The starting design was a nanobody (VHH) of 119 residues, modelled against a bacterial GIY-YIG nuclease family protein.

Target sequence: MDGYYVYILASRRHGTLYVGVTNDLIRRVYEHREKLLKSFTSRHDVTRLVYFETFDDPLSAITREKQIKGWKRDYKVNIIEQSNPYWTDLYPTLV

Starting nanobody: ELQLVESGGGLVQAGGSLTVSCAASGWTFRLLSIGWSRQAPGKERELVAAINLLGITKYADTVKGRFTISRDNAKNTLYLQMNSLKPEDTAMYYCAKFYGPFGTEPDYWGQGTQVTVSG

Predicted starting complex, target first:
């Protein structure tokens, strides 16, 4: 394990959003996509990885996750679209 | 631990070309948002170019059309091809990792490689 990740999942372009943090992005997103977690994302089909950030340490990642979770929806949409304007699912490019 | 090691700097004549490279280790490279910053003597460090995991690039206005950033995920290497070099491109060039996609301050960078453009 070499880092920490804050990520955003979406159900579709401009759909329902979920913000999470993990030390293994590929595995965590796989778990969401396969509905291996009894969670908000499995109940709402929120599985498209649309955005993530990388951190060297867990405190920075956890702090950032809390910050992003507290943002209004428009701010979350803005950071997604700055790097991923069409909300392309990033997961296939990682595996 | 992430390590970024720059190479390929040197002296080049104005109008010439040069490629600088950055070897990355200690992290899954294809997951990194990575780019180049530069610092000229007496100047602030500035973003030169960045590339995200989708291959989308961003360039400073001062280098657009002359510089090309690229990444080779199989070799864990970032490149900056610099063409039509000008004396004002003289700077220390740093490989930089960003916590987010673009335009944020880097949260890690290497020791740099010097590019000097004469004439």
């Amino acid at each position: 394990m070499d880092g920490y990740y804050v990520y955003i999942l979406a159900s579709r372009r401009h759909g329902t959003l979920y913000v999470g943090v993990t030390n293994d992005l590929i595995r965590r997103v796989y778990e969401h996509r396969e509905k291996l977690l009894k969670s908000f994302t499995s109940r709402h089909d929120v599985t498209r990885l649309v955005y993530f950030e990388t951190f060297d340490d867990p405190l920075s990642a956890i702090t950032r996750e809390k910050q992003i979770k507290g943002w209004k929806r428009d701010y979350k949409v803005n950071i997604i679209e700055q790097s991923n304007p069409y909300w392309t699912d990033l997961y296939p490019t990682l595996v | 631990e992430l390590q970024l090691v720059e190479s390929g700097g040197g002296l080049v004549q104005a109008g010439g070309s040069l490629t600088v490279s950055c070897a990355a280790s200690g992290w899954t490279f294809r997951l990194l948002s990575i780019g180049w910053s530069r610092q000229a003597p007496g100047k602030e460090r500035e973003l030169v170019a960045a590339i995200n995991l989708l291959g989308i690039t961003k360039y400073a206005d001062t280098v657009k059309g002359r510089f090309t950033i690229s990444r080779d995920n199989a070799k864990n290497t970032l490149y900056l091809q610099m063409n039509s070099l000008k004396p004002e491109d003289t700077a220390m060039y740093y490989c930089a990792k960003f916590y987010g996609p673009f335009g944020t301050e880097p949260d890690y960078w290497g020791q740099g490689t010097q590019v000097t453009v004469s004439g």

Every structure and every change in binding described here came from prediction, not measurement. Residues are numbered sequentially along each chain, rather than by an antibody scheme.

All three binding loops met the target. In CDR1, W27 lay against target D2, G3, T54, F55 and D56 and hydrogen-bonded to target Y5. Binder T28 bonded to target D2, R30 rested on target L94, and L31 covered target Y5, F52 and L94. In CDR2, N52 bonded to the backbone of target S83, L53 touched target F52, and L54 sat against target N84 and L90. In CDR3, K97 and the backbone of Y99 hydrogen-bonded to T54 on a target strand, while P101 leaned on target Y51 and S83.

Each step edited the template, meaning the best design so far, and was judged against it.

## Step 1: P101→D

The predicted effect of P101→D, in CDR3, was strongly negative. Proline had rested against target Y51 and S83, whereas the aspartate variant could not be placed reliably on the target. A carboxylate is costly to pull out of water, so this spot beside an aromatic ring may be a poor home for a negative charge.

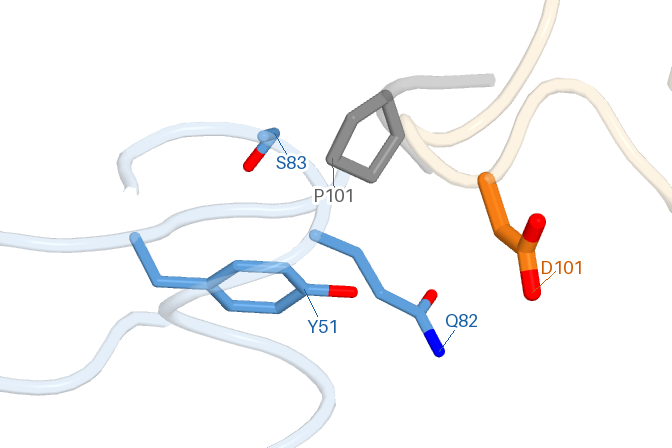
P101→D laid onto the template's pose, with the old side chain in gray, the new one in orange, and target Y51, Q82 and S83 in blue. Only one of the repeated predictions is pictured each time, with dashes for its possible hydrogen bonds; a bond that most other predictions lack is treated as absent in the text.

## Step 2: G26→K

G26→K left predicted binding about the same. At this CDR1 position, glycine and lysine alike only grazed target D2, so the added positive charge found no salt bridge. Neighbouring binder T28 lost its hydrogen bonds to that aspartate at no evident net cost. The template kept glycine.

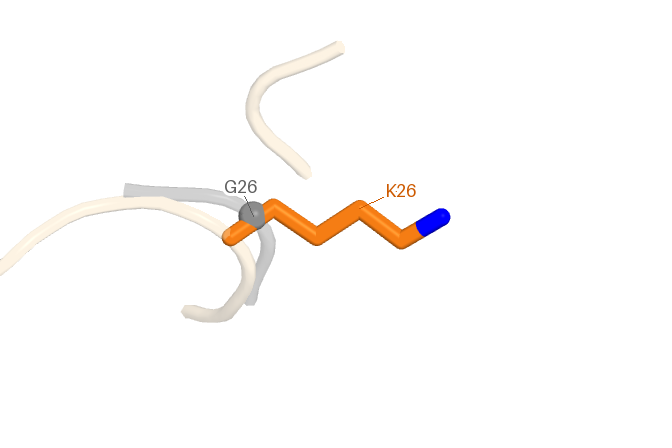
G26→K, with no target residue near enough to be drawn.

## Step 3: W27→S

With W27→S, the nanobody was predicted to bind far more weakly. The tryptophan had stretched from the target's N-terminal residues D2, G3 and Y5 across to its T54, F55 and D56. With serine, no dependable binding arrangement emerged. So small a side chain presumably could not replace the broad indole surface that bridged these segments.

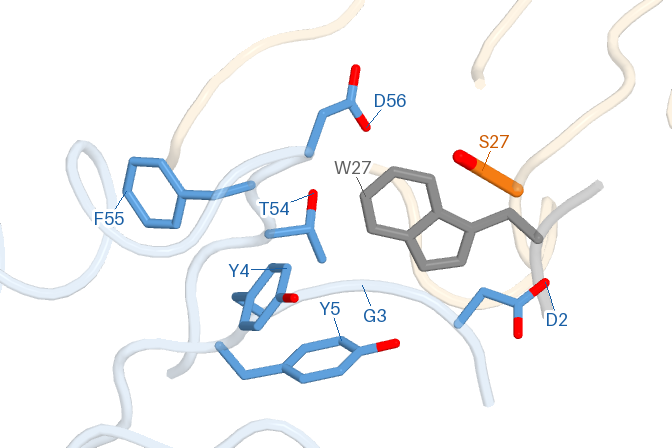
W27→S among target D2, G3, Y5, T54, F55 and D56.

## Step 4: K97→Y

K97→Y, in CDR3, had a large negative predicted effect. Lysine had hydrogen-bonded to both the backbone and the side chain of target T54, and the variant's position on the target was uncertain. A slender, flexible chain ending in an amine can reach polar partners in a tight space, which a rigid phenol ring probably could not do here.

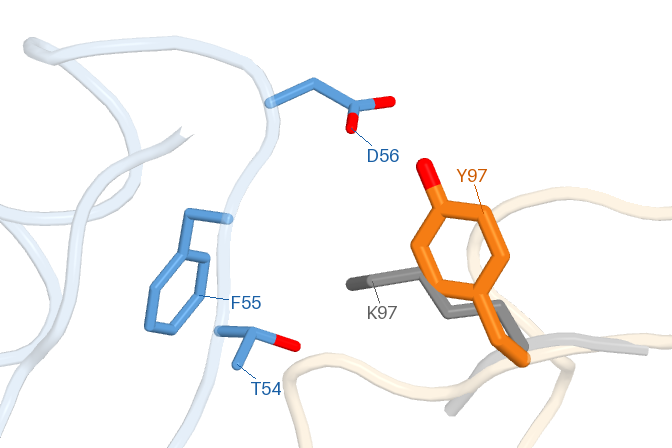
K97→Y overlaid on the template's pose, near target T54, F55 and D56.

## Step 5: P101→G

The P101→G variant was predicted to bind more tightly, and it became the template. Proline's contact with target Y51 and S83 gave way to a hydrogen bond from the glycine backbone to target Y51. Elsewhere, the backbone of binder F102 bonded to target S83, binder Y108 bonded to target D56, and binder L53 reached target T93.

Glycine has the backbone NH that proline lacks. Aspartate has one too, yet fared badly, so the benefit probably also depended on glycine's small size or conformational freedom, which may have let CDR3 settle against the target.

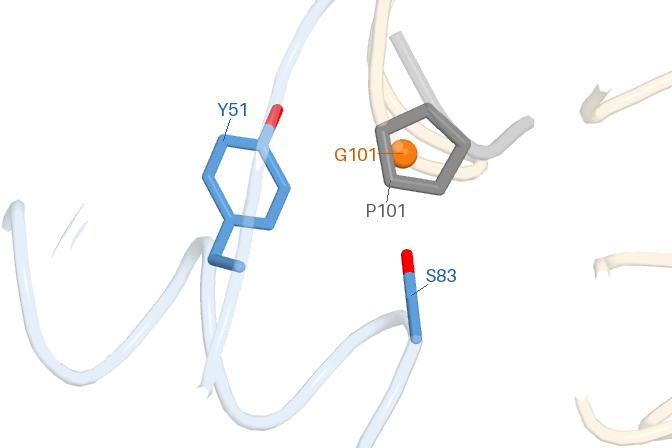
P101→G beside target Y51 and S83.

## Step 6: G100→N

For G100→N, the predicted effect was negative. This CDR3 glycine had only skimmed target Y51, F52 and E53. Asparagine made fuller contact with target E53, and binder W27 gained a hydrogen bond to target D56. However, the backbone bonds from binder G101 and F102 disappeared, as did the contact between binder L53 and target T93. Making room for a side chain seems to have undone much of the arrangement gained in step 5.

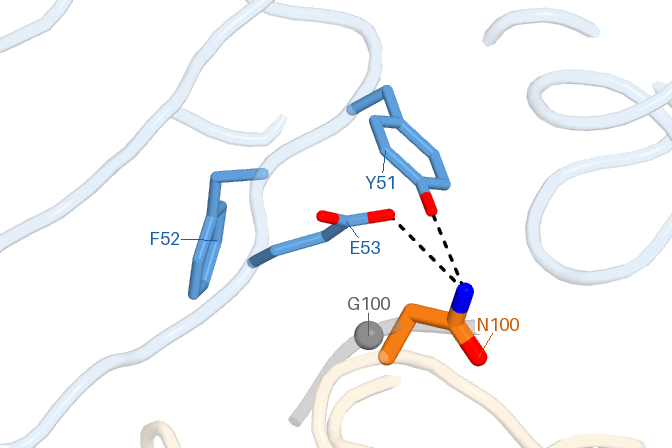
G100→N alongside target Y51, F52 and E53.

## Step 7: Y99→R

Predicted binding was essentially unchanged by Y99→R, which was not carried forward. Tyrosine had lain against target E53 and F55 while bonding backbone to backbone with target T54. Arginine kept that bond and the F55 contact and added hydrogen bonding to T54. Meanwhile, binder W27 drew away from target G3 and F55, and binder K97 lost its bond to the target backbone. Gains and losses may have cancelled around a main-chain bond that either residue could supply.

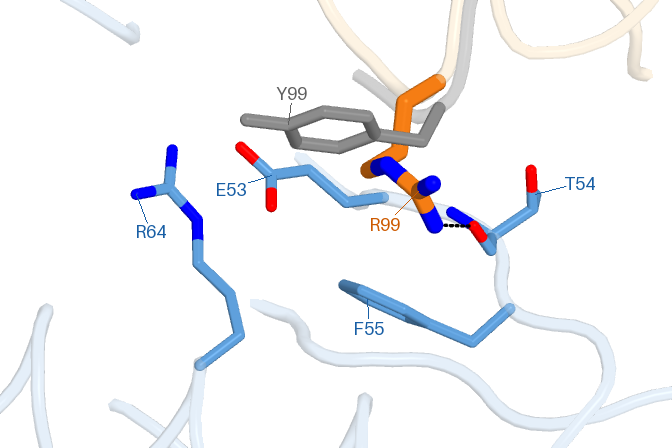
Y99→R with target E53, T54, F55 and R64.

## Step 8: W27→F

W27→F was predicted to make binding much weaker. In the template, tryptophan was nestled against target G3, Y5, T54 and F55; with phenylalanine, the complex could not be modelled with confidence. Aromatic character alone was apparently insufficient. The smaller ring covers less surface and has no NH to donate a hydrogen bond, and either difference could have mattered.

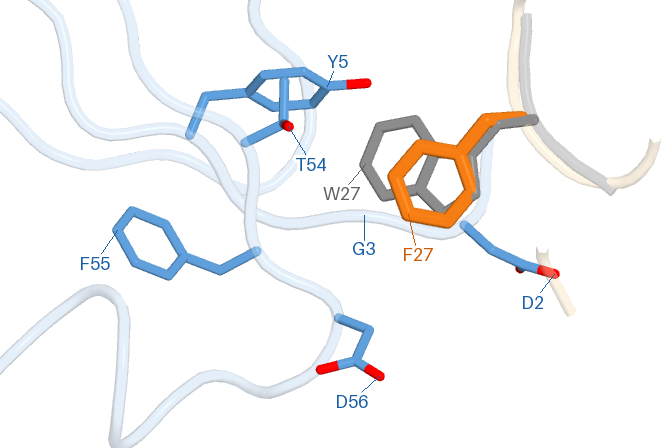
W27→F surrounded by target D2, G3, Y5, T54, F55 and D56.

## Step 9: F98→H

The nanobody carrying F98→H was predicted to bind more weakly. Both residues made only glancing contact with target T54, and nothing else at the interface visibly changed, so the contacts do not explain the result. One possibility is that phenylalanine helped support the shape of CDR3 from within the binder.

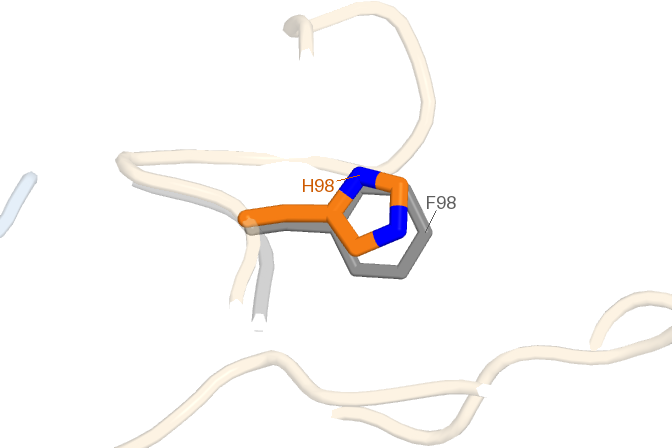
F98→H, with no target residue close enough to appear.

## Step 10: T104→S

T104→S had a negative predicted effect. Threonine, in CDR3, had brushed target Y51, E53 and R64, while serine kept no lasting contact. Binder F102 also lost its hold on target S83, and binder Y108 lost its bond to target D56. The edit removed only a methyl group, which suggests that threonine's branched shape helped position other parts of the loop.

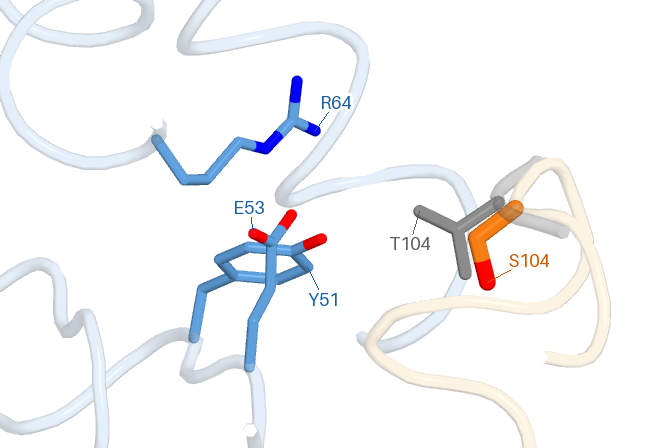
T104→S near target Y51, E53 and R64.

## Step 11: W27→Y

The predicted effect of W27→Y was strongly negative. Where tryptophan had fitted against target G3, Y5, T54 and F55, tyrosine left the nanobody without a well-defined placement. Tyrosine offers both a ring and a hydrogen-bond donor, yet it fared as serine and phenylalanine had. Together, these variants suggest that the site depended on the particular size and shape of the indole.

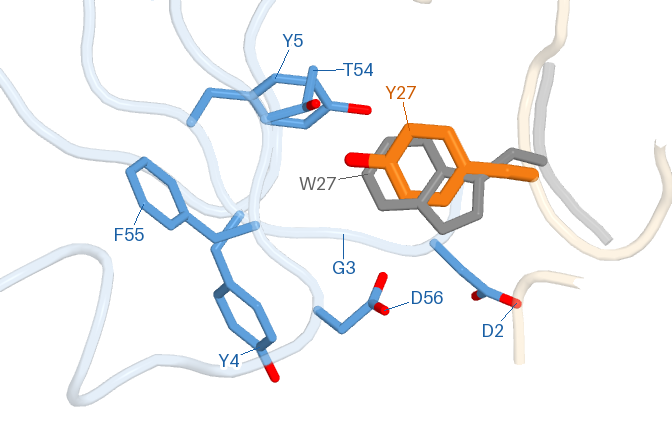
W27→Y amid target D2, G3, Y5, T54, F55 and D56.

## Step 12: N52→H

N52→H, in CDR2, was about neutral for predicted binding. Asparagine's hydrogen bond to the backbone of target S83 was replaced by histidine lying against the same residue. Binder L53 lost touch with target T93, and binder F102 lost its bond to target S83. The ring's contact may have made up for these losses, but with no net gain the template retained asparagine.

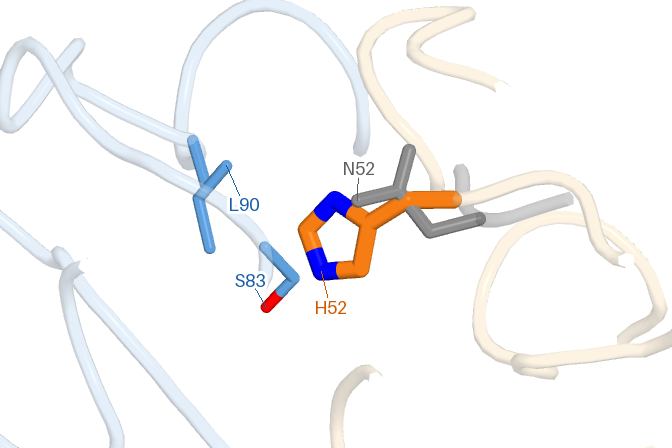
N52→H next to target S83 and L90.

## Step 13: R30→I

Much weaker binding was predicted for R30→I. In the template, this CDR1 arginine hydrogen-bonded to the backbone of L94, in a helix near the target's C-terminus. The isoleucine variant yielded no trustworthy model of the complex. Backbone carbonyls at a helix end suit a long, positively charged donor, and a short, branched hydrocarbon probably had no way to fill that role.

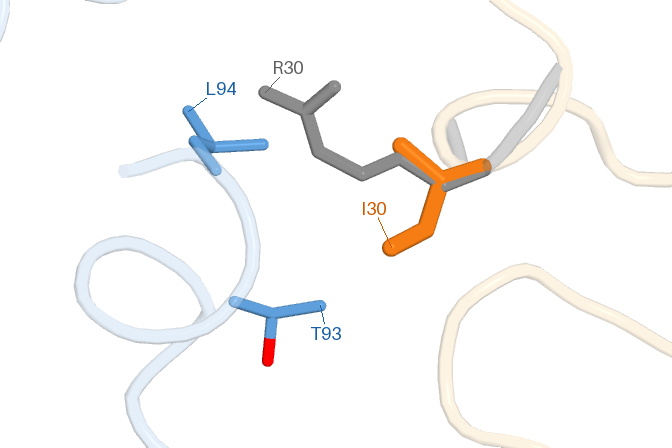
R30→I placed on the template's pose, by target T93 and L94.

## Step 14: Y108→H

Y108→H had a positive predicted effect and joined G101 in the template. Tyrosine, at the end of CDR3, had both pressed against target D56 and hydrogen-bonded to it. Histidine kept the bond without the close packing. A smaller polar ring may have met the carboxylate with less crowding, although the contacts alone do not establish why it was favored.

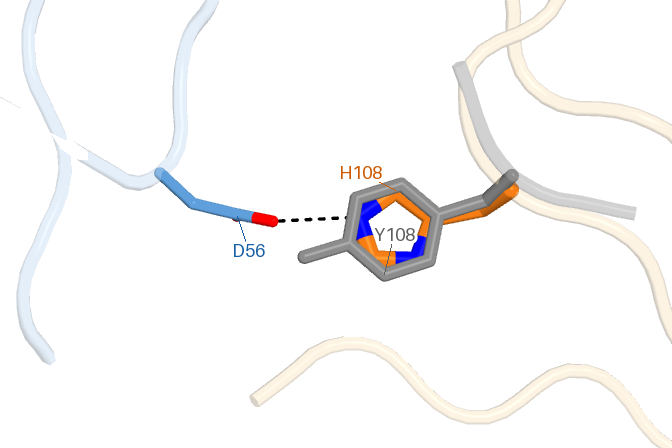
Y108→H facing target D56.

## Step 15: L53→W

With L53→W, the design was predicted to bind more tightly, and this edit also entered the template. Leucine, in CDR2, had touched target F52, L90 and T93. Tryptophan kept target F52 and L90, gave up T93, and extended to target Y51 and S83. The larger ring system likely made better use of this mostly aromatic and aliphatic patch, spanning a strand and the helices beside it.

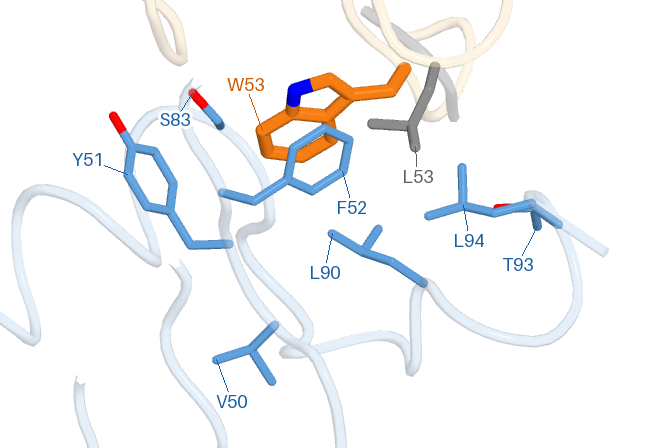
L53→W with target Y51, F52, S83, L90 and T93 around it.

## Step 16: T104→E

T104→E was predicted to weaken binding. In place of threonine's light contact with target Y51, E53 and R64, glutamate put a negative charge close to that of target E53. Binder W53 gained a bond to the backbone of target F52, but binder F102 came away from target S83.

Charge repulsion plausibly contributed. Because uncharged serine had cost the same F102 contacts, however, the loss of threonine's shape may have been a cause common to both variants.

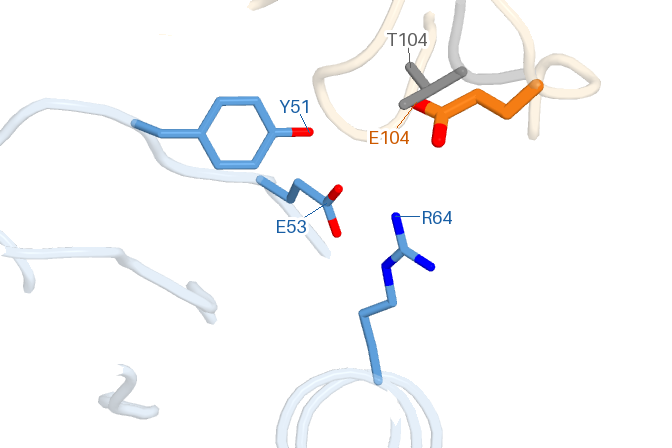
T104→E beside target Y51, E53 and R64.

## Step 17: N52→S

For N52→S, the predicted effect was large and negative. Asparagine had bonded to the backbone of target S83, which the shorter serine scarcely reached. A new contact between binder Y99 and target R64 did not compensate. Histidine had been tolerated on an earlier template without the hydrogen bond, so the requirement was probably enough reach to engage target S83, whether by bonding or by packing.

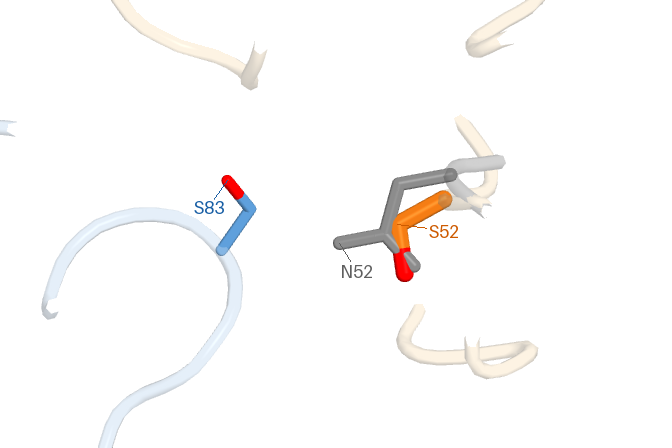
N52→S opposite target S83.

## Step 18: D107→E

The D107→E variant was predicted to bind more weakly. Aspartate, in CDR3, had hardly met target T54. The longer glutamate lay against target F55 and D56 and bonded to the backbone of the latter, but this brought like charges together. Binder W53 and Y99 gained hydrogen bonds, while Y99 lost contact with target E53 and binder F102 lost its bond to target S83. Repulsion from target D56, along with these losses, probably outweighed the added contact.

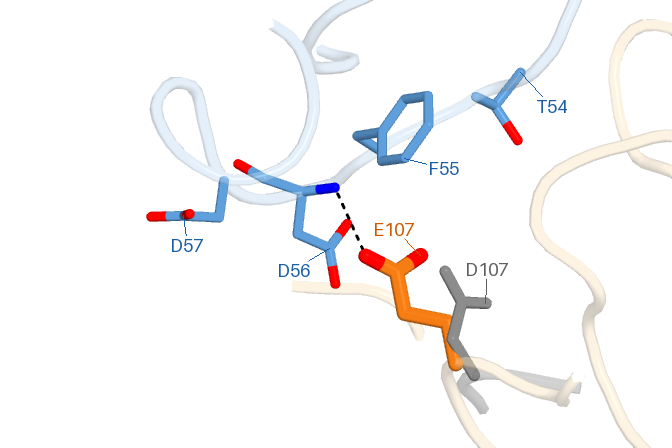
D107→E near target T54, F55, D56 and D57.

## The best design and what the target wants

The highest-ranked variant carried L53→W + P101→G + Y108→H. It was predicted to bind far more tightly than the starting design, and its interface was modelled with confidence.

Final nanobody: ELQLVESGGGLVQAGGSLTVSCAASGWTFRLLSIGWSRQAPGKERELVAAINWLGITKYADTVKGRFTISRDNAKNTLYLQMNSLKPEDTAMYYCAKFYGGFGTEPDHWGQGTQVTVSG

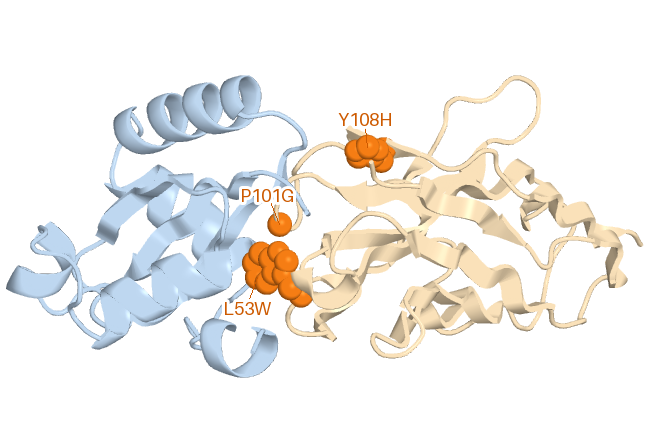
The whole final complex, with the target in pale blue, the binder in pale orange, and the edited positions L53→W + P101→G + Y108→H as orange spheres.

The predictions favored a tryptophan in each of CDR1 and CDR2. Binder W27 bridged the target's N-terminus and its T54 to D56 stretch, where smaller aromatics were no substitute, and W53 covered the patch around target Y51, F52 and L90. Binder L31 and L54 added nonpolar contact nearby, though neither was varied.

Around these, the predictions favored polar side chains long enough to reach their partners: R30 for the backbone of target L94, K97 for target T54, asparagine or histidine at 52 for target S83, and histidine at 108 for target D56. CDR3 did best with glycine at 100 and 101, phenylalanine at 98 and threonine at 104, even though several of these made little direct contact. Position 99 accepted tyrosine or arginine with its backbone bond intact, and position 26 in CDR1 tolerated lysine.

The changes to avoid, according to the predictions, were shrinking binder residues 27 or 52, replacing the long basic donors at 30 and 97, and introducing a carboxylate beside target Y51 or close to the acidic target residues E53 and D56.